How can a small helical protein grip a surface where oily side chains lie among charged and polar ones? That is the problem posed by this largely helical site on acetylglutamate kinase from Bacillota, where any polar group that a binder covers must give up its contact with water.

The target sequence is: MRTLWEQHVAWTRMTIISIAEGLADEEQTTKRLLRNVPDMGAIFRLFYGNQVAARFETLFRDHLVLAAQLVKAAKAGDDAKVAEINKKWYANADELAKFFSSINPYWPENEMKKMLYEHLDMTKAEAIYRLHKDYASDIAAYDRIEQQALAMADMFSQGFMKQFPSAFNA

The starting minibinder, 84 residues long, is our first lead: MTRRERRVIAQIARNVRELARLDPNRFSEEELRRAQADLVRSLLYVLQNADPDDEDARALLLDIADTFQAVRRAYRAAQRRRRQ

The two are predicted to dock like this:
Amino acid sequence: MRTLWEQHVAWTRMTIISIAEGLADEEQTTKRLLRNVPDMGAIFRLFYGNQVAARFETLFRDHLVLAAQLVKAAKAGDDAKVAEINKKWYANADELAKFFSSINPYWPENEMKKMLYEHLDMTKAEAIYRLHKDYASDIAAYDRIEQQALAMADMFSQGFMKQFPSAFNA
Amino acid sequence: MTRRERRVIAQIARNVRELARLDPNRFSEEELRRAQADLVRSLLYVLQNADPDDEDARALLLDIADTFQAVRRAYRAAQRRRRQ
């Protein structure tokens, strides 16, 4: 799990930079970030089957798309659009937290929601620092985002190990 | 992807195919437990090392998942029989 969550936050940062700086690679960077969806989905498919994996992939893809849309709206200075997308982004986090708690009792909804909100808050701060050319704060924010992502990865991994102990005990 | 990684993935594919052909209810609870752990490790190896656009790799990920589900159903059934 740690490798996938590391890739998630790294490619999210690269996508933010591509959008904020108007780089020609934005489409390709976004495509690479979206690969995270089926990669993580394969793990959910292993443990929970196709229907659960499809639901995860839908919710997680929406999560990534809303993040990219938020950065684009913020770059354009469209405050009304930013507010609209931000509301959808946190509503998506609510749906993710509910989904995770529905499939694994070791992922309580309130704890998942708290971690997701923290992740969203920090990712938003990273994007704002980049858009304002505050590169030192942007880089410091990423260090915190990476640490939190590894904690999230560990929570997901512990939930898998606790729900499926026979799959991890040699 | 290196030549070594390609050979390991090919071996995983062979092992999963053989396991999928067998009736998992004929295995002991311990064999089913070990198979679950092996399938998890196999999935992670393929995810880490295979080309995500490779159709054979994508098919293998699905085969691993299907086989895990069948093995786990048999494992849980074996656990219920032991309790009775």
């Amino acid at each position: 799990m740690r490798t996938l969550w590391e890739q998630h936050v790294a490619w999210t940062r690269m996508t933010i930079i591509s959008i904020a700086e108007g780089l020609a690679d934005e489409e390709q960077t976004t495509k690479r970030l979206l690969r995270n969806v089926p990669d993580m989905g394969a793990i959910f498919r292993l443990f929970y089957g196709n229907q659960v994996a499809a639901r995860f992939e839908t919710l997680f893809r929406d999560h990534l798309v809303l993040a990219a849309q938020l950065v684009k709206a913020a770059k354009a200075g469209d405050d009304a659009k930013v507010a609209e997308i931000n509301k959808k982004w946190y509503a998506n986090a609510d749906e993710l937290a509910k989904f995770f708690s529905s499939i694994n009792p070791y992922w309580p909804e309130n704890e998942m929601k708290k971690m997701l909100y923290e992740h969203l808050d920090m990712t938003k701060a990273e994007a704002i620092y980049r858009l304002h050319k505050d590169y030192a704060s942007d880089i410091a924010a990423y260090d915190r985002i990476e640490q939190q992502a590894l904690a999230m990865a560990d929570m997901f991994s512990q939930g898998f190990m606790k729900q499926f102990p026979s799959a991890f005990n040699a | 992807m290196t030549r070594r990684e390609r050979r390991v993935i090919a071996q995983i594919a062979r092992n999963v195919r053989e396991l999928a052909r067998l009736d998992p209810n004929r295995f002991s609870e311990e064999e089913l437990r070990r198979a679950q752990a092996d399938l998890v490790r196999s999935l992670l190896y393929v995810l880490q090392n295979a080309d995500p656009d490779d159709e054979d790799a994508r098919a293998l990920l699905l085969d691993i998942a299907d086989t895990f589900q069948a093995v786990r159903r048999a494992y849980r059934a074996a656990q219920r029989r032991r309790r009775q």

All structures and outcomes here are computed rather than measured, and reflect how a prediction rates each design's interface.

## Phenylalanine at 65

What does A65F do to the interaction with the target? It is predicted to loosen it greatly. Ala65, on the binder's third helix, rests against target Arg45, whereas the phenylalanine design cannot be placed reliably. There is probably room for a methyl group here but not a ring, so alanine stays.

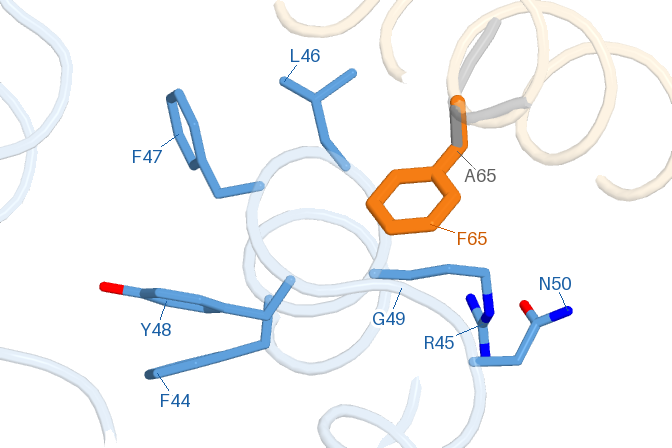
A65F overlaid on the earlier pose near target Arg45 and Leu46, with the old side chain gray, the new one orange and target residues blue. Only one of the repeated predictions is pictured each time, with dashes for its possible hydrogen bonds; some don't hold up in repeat predictions, and the text doesn't count them.

## Aspartate at 72

Does the R72D design bind more tightly than the current lead? No, less tightly, by prediction. Arg72, on the binder's third helix, lies against target Phe164 and hydrogen-bonds to target Ser166. Aspartate only grazes Phe164 and makes no such bond, probably because it is too short. The change is dropped.

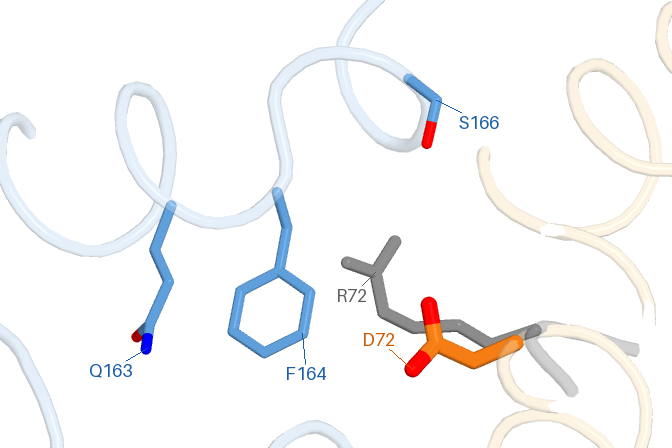
R72D beside target Gln163, Phe164 and Ser166.

## Tryptophan at 47

What is the impact of L47W on binding strength? Predicted strength falls sharply. Leu47, on the binder's second helix, nestles against target Ala42 and Ile43. Tryptophan instead reaches target Leu4 and hydrogen-bonds to the Asp39 backbone, while binder Leu43 loses target Ile43. The new contacts apparently cannot repay the lost hydrophobic fit, and leucine stays.

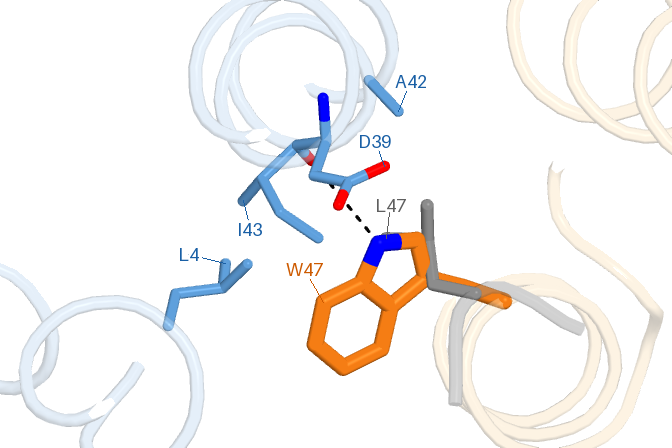
L47W among target Leu4, Asp39, Ala42 and Ile43.

## Lysine at 36

Would you expect Q36K to leave the target more firmly bound? It is modelled as far less firmly bound. At this second-helix position, glutamine and lysine both hydrogen-bond to target Ser166 and touch Ala167, so the contacts do not explain the loss. We keep glutamine.

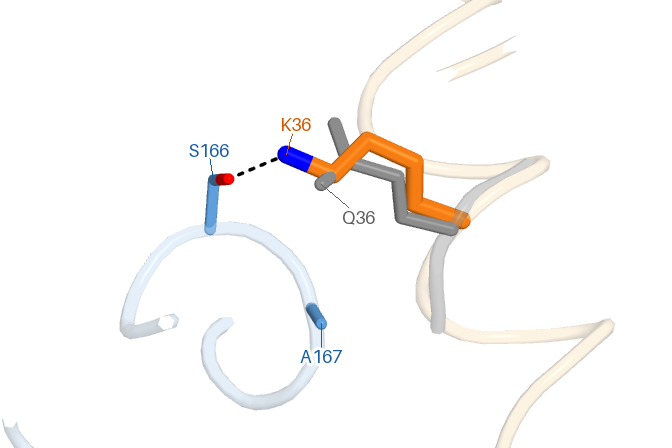
Q36K next to target Ser166 and Ala167.

## Changing 68 and 69

What do F68L and Q69F together do to affinity? They greatly reduce the predicted affinity. On the binder's third helix, Phe68 meets target Leu46, Phe47 and Ala167, while Gln69 hydrogen-bonds to the backbone of the first two. The new design has no dependable placement and is set aside; alone, it cannot tell us which change is responsible.

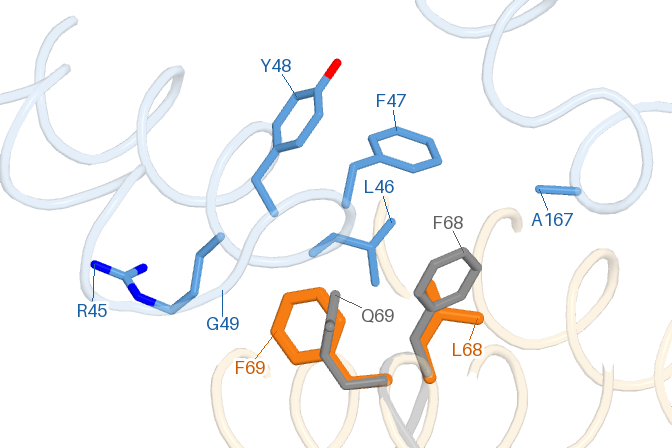
F68L and Q69F overlaid on the earlier pose near target Leu46, Phe47 and Ala167.

## Leucine at 68

What follows for target engagement from F68L alone? Much weaker engagement is predicted, again without a reliable placement. This change is therefore damaging even with binder Gln69 intact. Leucine is hydrophobic, but probably cannot span target Leu46, Phe47 and Ala167 as the ring does. Phenylalanine stays.

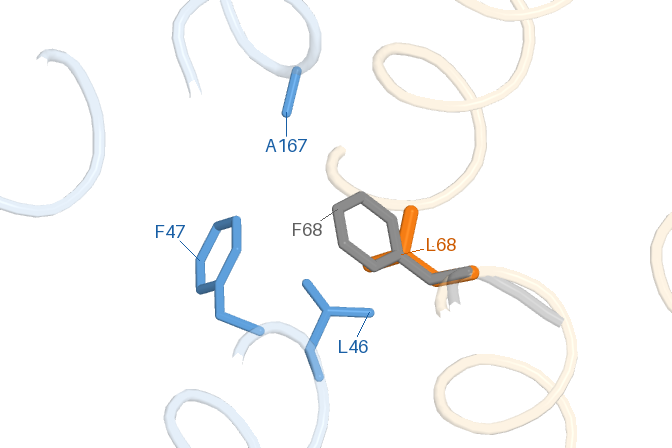
F68L overlaid on the earlier pose beside target Leu46, Phe47 and Ala167.

## Aspartate at 69

What does Q69D do to the interaction? It loosens the modelled interaction severely, leaving the binder's position uncertain. Glutamine's amide can donate hydrogen bonds to the target backbone at Leu46 and Phe47. Aspartate is shorter, negative and unable to donate, which plausibly explains the loss. The current lead stands.

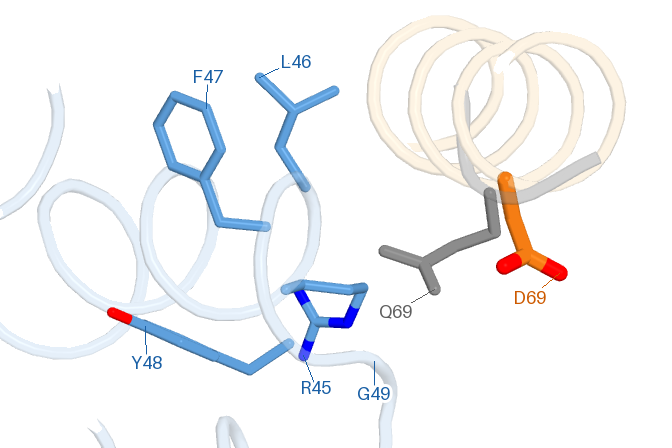
Q69D alongside the target stretch from Arg45 to Gly49.

## Changing 36 and 52

Does a design with Q36H and P52Q bind more tightly than the current lead? No, it is predicted to bind far less tightly. Histidine keeps target Ala167 but loses the hydrogen bond to Ser166. In the binder's loop, Gln52 retains proline's contact with target Arg35 and adds a hydrogen bond to Asp39.

Elsewhere, binder Arg33 loses its bond to the target's Asn169 backbone, and binder Ala37 parts from Ala167. The losses may outweigh the gain, though neither change can be blamed alone. Both are dropped.

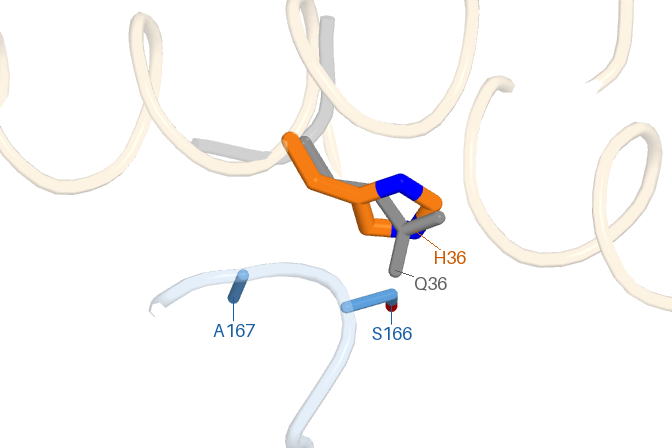
Q36H beside target Ser166 and Ala167.

## Methionine at 37

How does A37M affect binding strength? Predicted strength is about the same. Ala37, on the binder's second helix, touches target Ala167, and methionine extends to Phe168 and Asn169 as well. Touching more of the target need not improve a design, and alanine is retained.

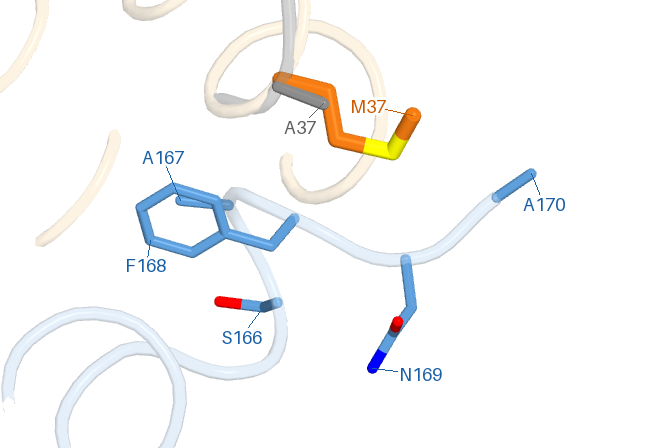
A37M near target Ala167, Phe168 and Asn169.

## Changing 43 and 44

Do you think L43N with L44F leaves the target more firmly bound? Yes, more firmly, in the prediction. On the binder's second helix, Leu43 touches target Ile43 and Leu46, whereas asparagine keeps only Leu46. Next door, binder Leu44 scarcely reaches target Ile43, but phenylalanine settles against it. Binder Leu47 also gains target Asp39.

The ring may take over the covering of Ile43, although neither change is tested alone. Both are carried forward in the current lead.

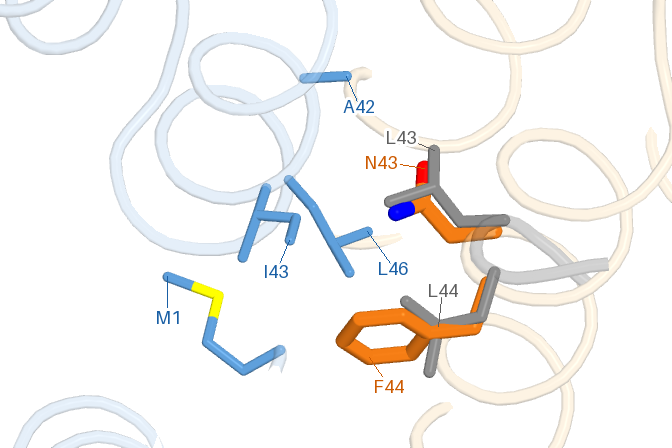
L43N and L44F with target Met1, Ala42, Ile43 and Leu46.

## Tyrosine at 72

What does R72Y do to affinity? It raises the computed affinity. In the current lead, binder Arg72 lies against target Phe164, now without its Ser166 bond, and tyrosine keeps that contact. Meanwhile, binder Gln36 gains packing against Ser166, and binder Asp53 loses a salt bridge to target Arg35. An aromatic ring may suit Phe164 better than flexible arginine or short aspartate does. Tyrosine joins the current lead.

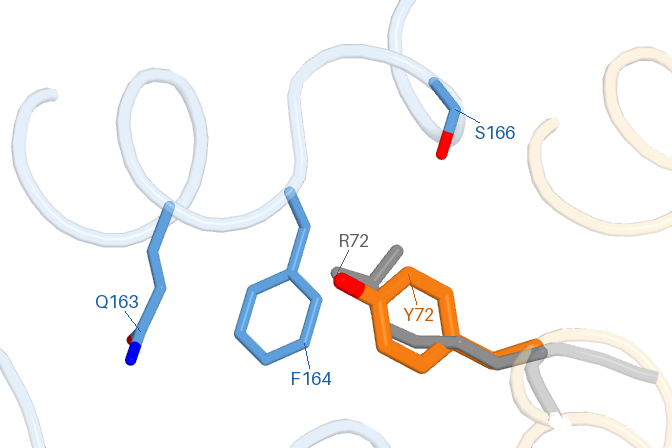
R72Y near target Gln163, Phe164 and Ser166.

## Lysine at 43

What consequence would you predict for N43K? Much weaker engagement is expected. Binder Asn43 sits against target Leu46, but with lysine no trustworthy arrangement emerges. Since both leucine and asparagine are accommodated, the trouble is probably a long, charged side chain beside a hydrophobic patch. Asparagine stays.

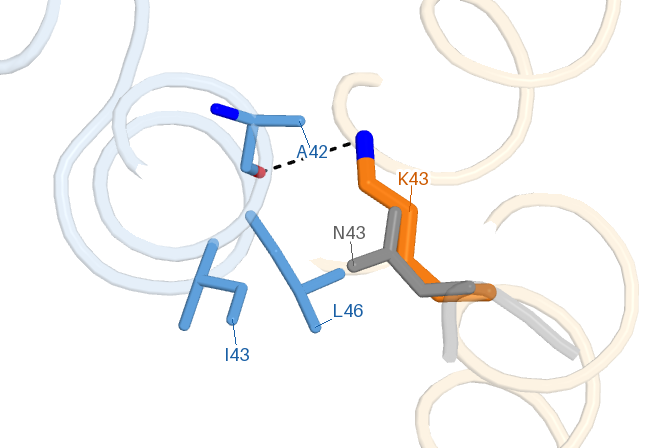
N43K beside target Ala42, Ile43 and Leu46.

## Tyrosine at 68

What does F68Y do to the interaction? It is predicted to loosen it. Tyrosine keeps phenylalanine's contacts with target Leu46, Phe47 and Ala167, though binder Gln36 loses its packing against target Ser166. The added hydroxyl may be awkward in these nonpolar surroundings, and the change is dropped.

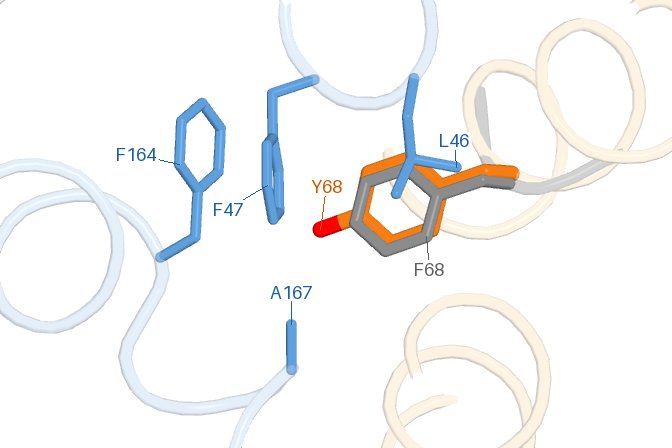
F68Y among target Leu46, Phe47, Phe164 and Ala167.

## Isoleucine at 68

Does the F68I design bind more tightly than the current lead? No, far less tightly, by prediction. Where phenylalanine bridges target Leu46, Phe47 and Ala167, isoleucine, like leucine, yields no convincing placement. Tyrosine's milder loss suggests that a flat ring matters beyond greasiness alone. We keep binder Phe68.

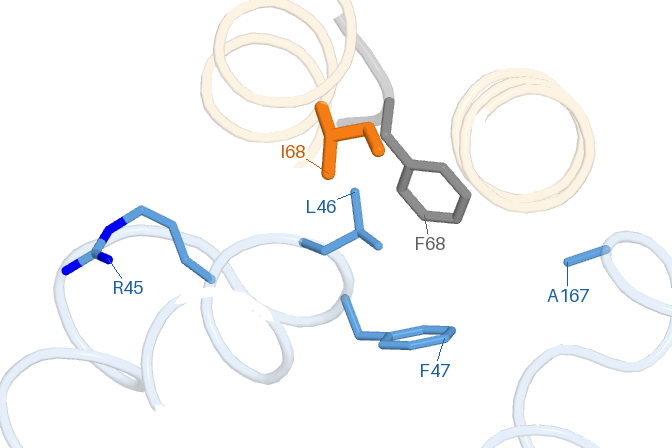
F68I near target Arg45, Leu46, Phe47 and Ala167.

## Serine at 37

What impact does A37S have on binding strength? Modelled strength is essentially unaffected. In the current lead, binder Ala37 only brushes target Ala167 and Asn169, and serine brushes just Ala167. Together with the methionine result, this suggests a tolerant position at the rim. Alanine remains.

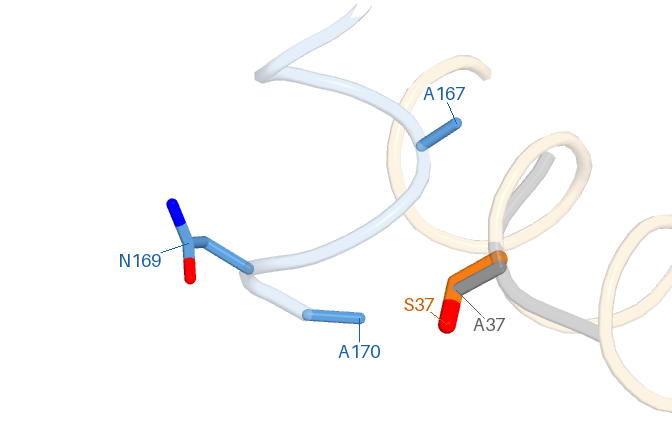
A37S beside target Ala167, Asn169 and Ala170.

## Leucine at 52

Would you say P52L leaves the target more firmly bound? Yes, the predicted hold is firmer. Proline and leucine both touch target Arg35 from the binder's loop, so the contact differences lie elsewhere. Binder Arg58 now meets target Pro38 and forms a salt bridge with Asp39, although it also nears the like-charged Arg35, and binder Val40 loses target Leu46. Replacing rigid proline may let the loop and third helix settle differently. Leucine is kept.

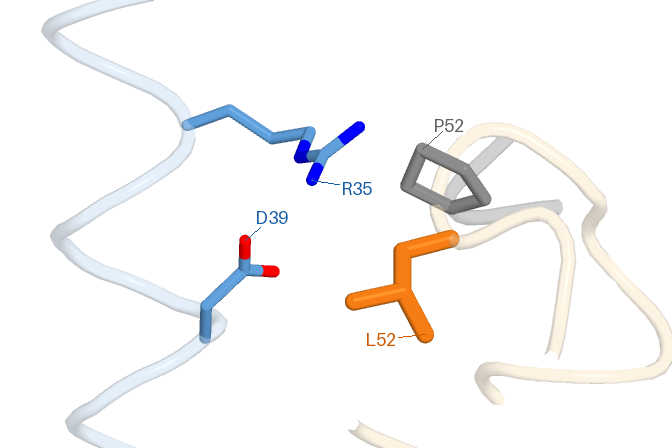
P52L next to target Arg35 and Asp39.

## What the target wants

The best design carries L43N, L44F, P52L and R72Y. It is predicted to bind far better than the starting design, with a confidently modelled interface.

Its sequence is: MTRRERRVIAQIARNVRELARLDPNRFSEEELRRAQADLVRSNFYVLQNADLDDEDARALLLDIADTFQAVYRAYRAAQRRRRQ

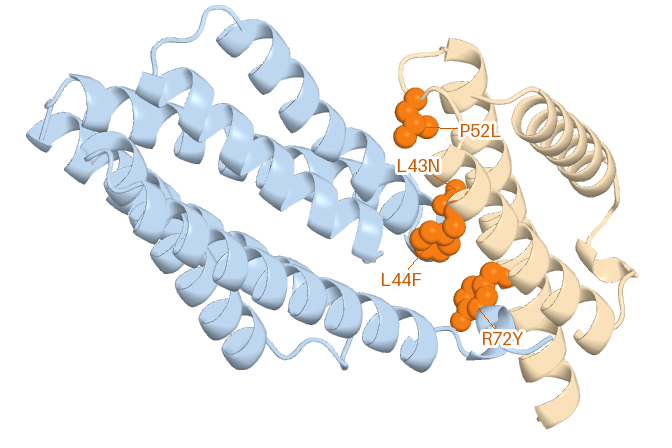
The final complex, with the target pale blue, the binder pale orange and the side chains changed by L43N, L44F, P52L and R72Y as orange spheres.

The predictions favor closely fitted hydrophobic cover: binder Phe68 across target Leu46, Phe47 and Ala167, binder Leu47 on target Ala42 and Ile43, and binder Tyr72 against target Phe164. They also favor the binder's Asn43 and Phe44 as a pair, over target Leu46 and Ile43.

Around that core, they favor glutamines at binder positions 36 and 69, hydrogen-bonding to target Ser166 and to the backbone of Leu46 and Phe47, respectively. Small alanine suits position 65, and leucine suits 52, where it comes with a nearby salt bridge to target Asp39. Position 37 appears forgiving.

They disfavor bulky rings at 47 and 65, lysine at 36 and 43, aspartate at 69 and 72, and either losing the ring or adding a hydroxyl at 68.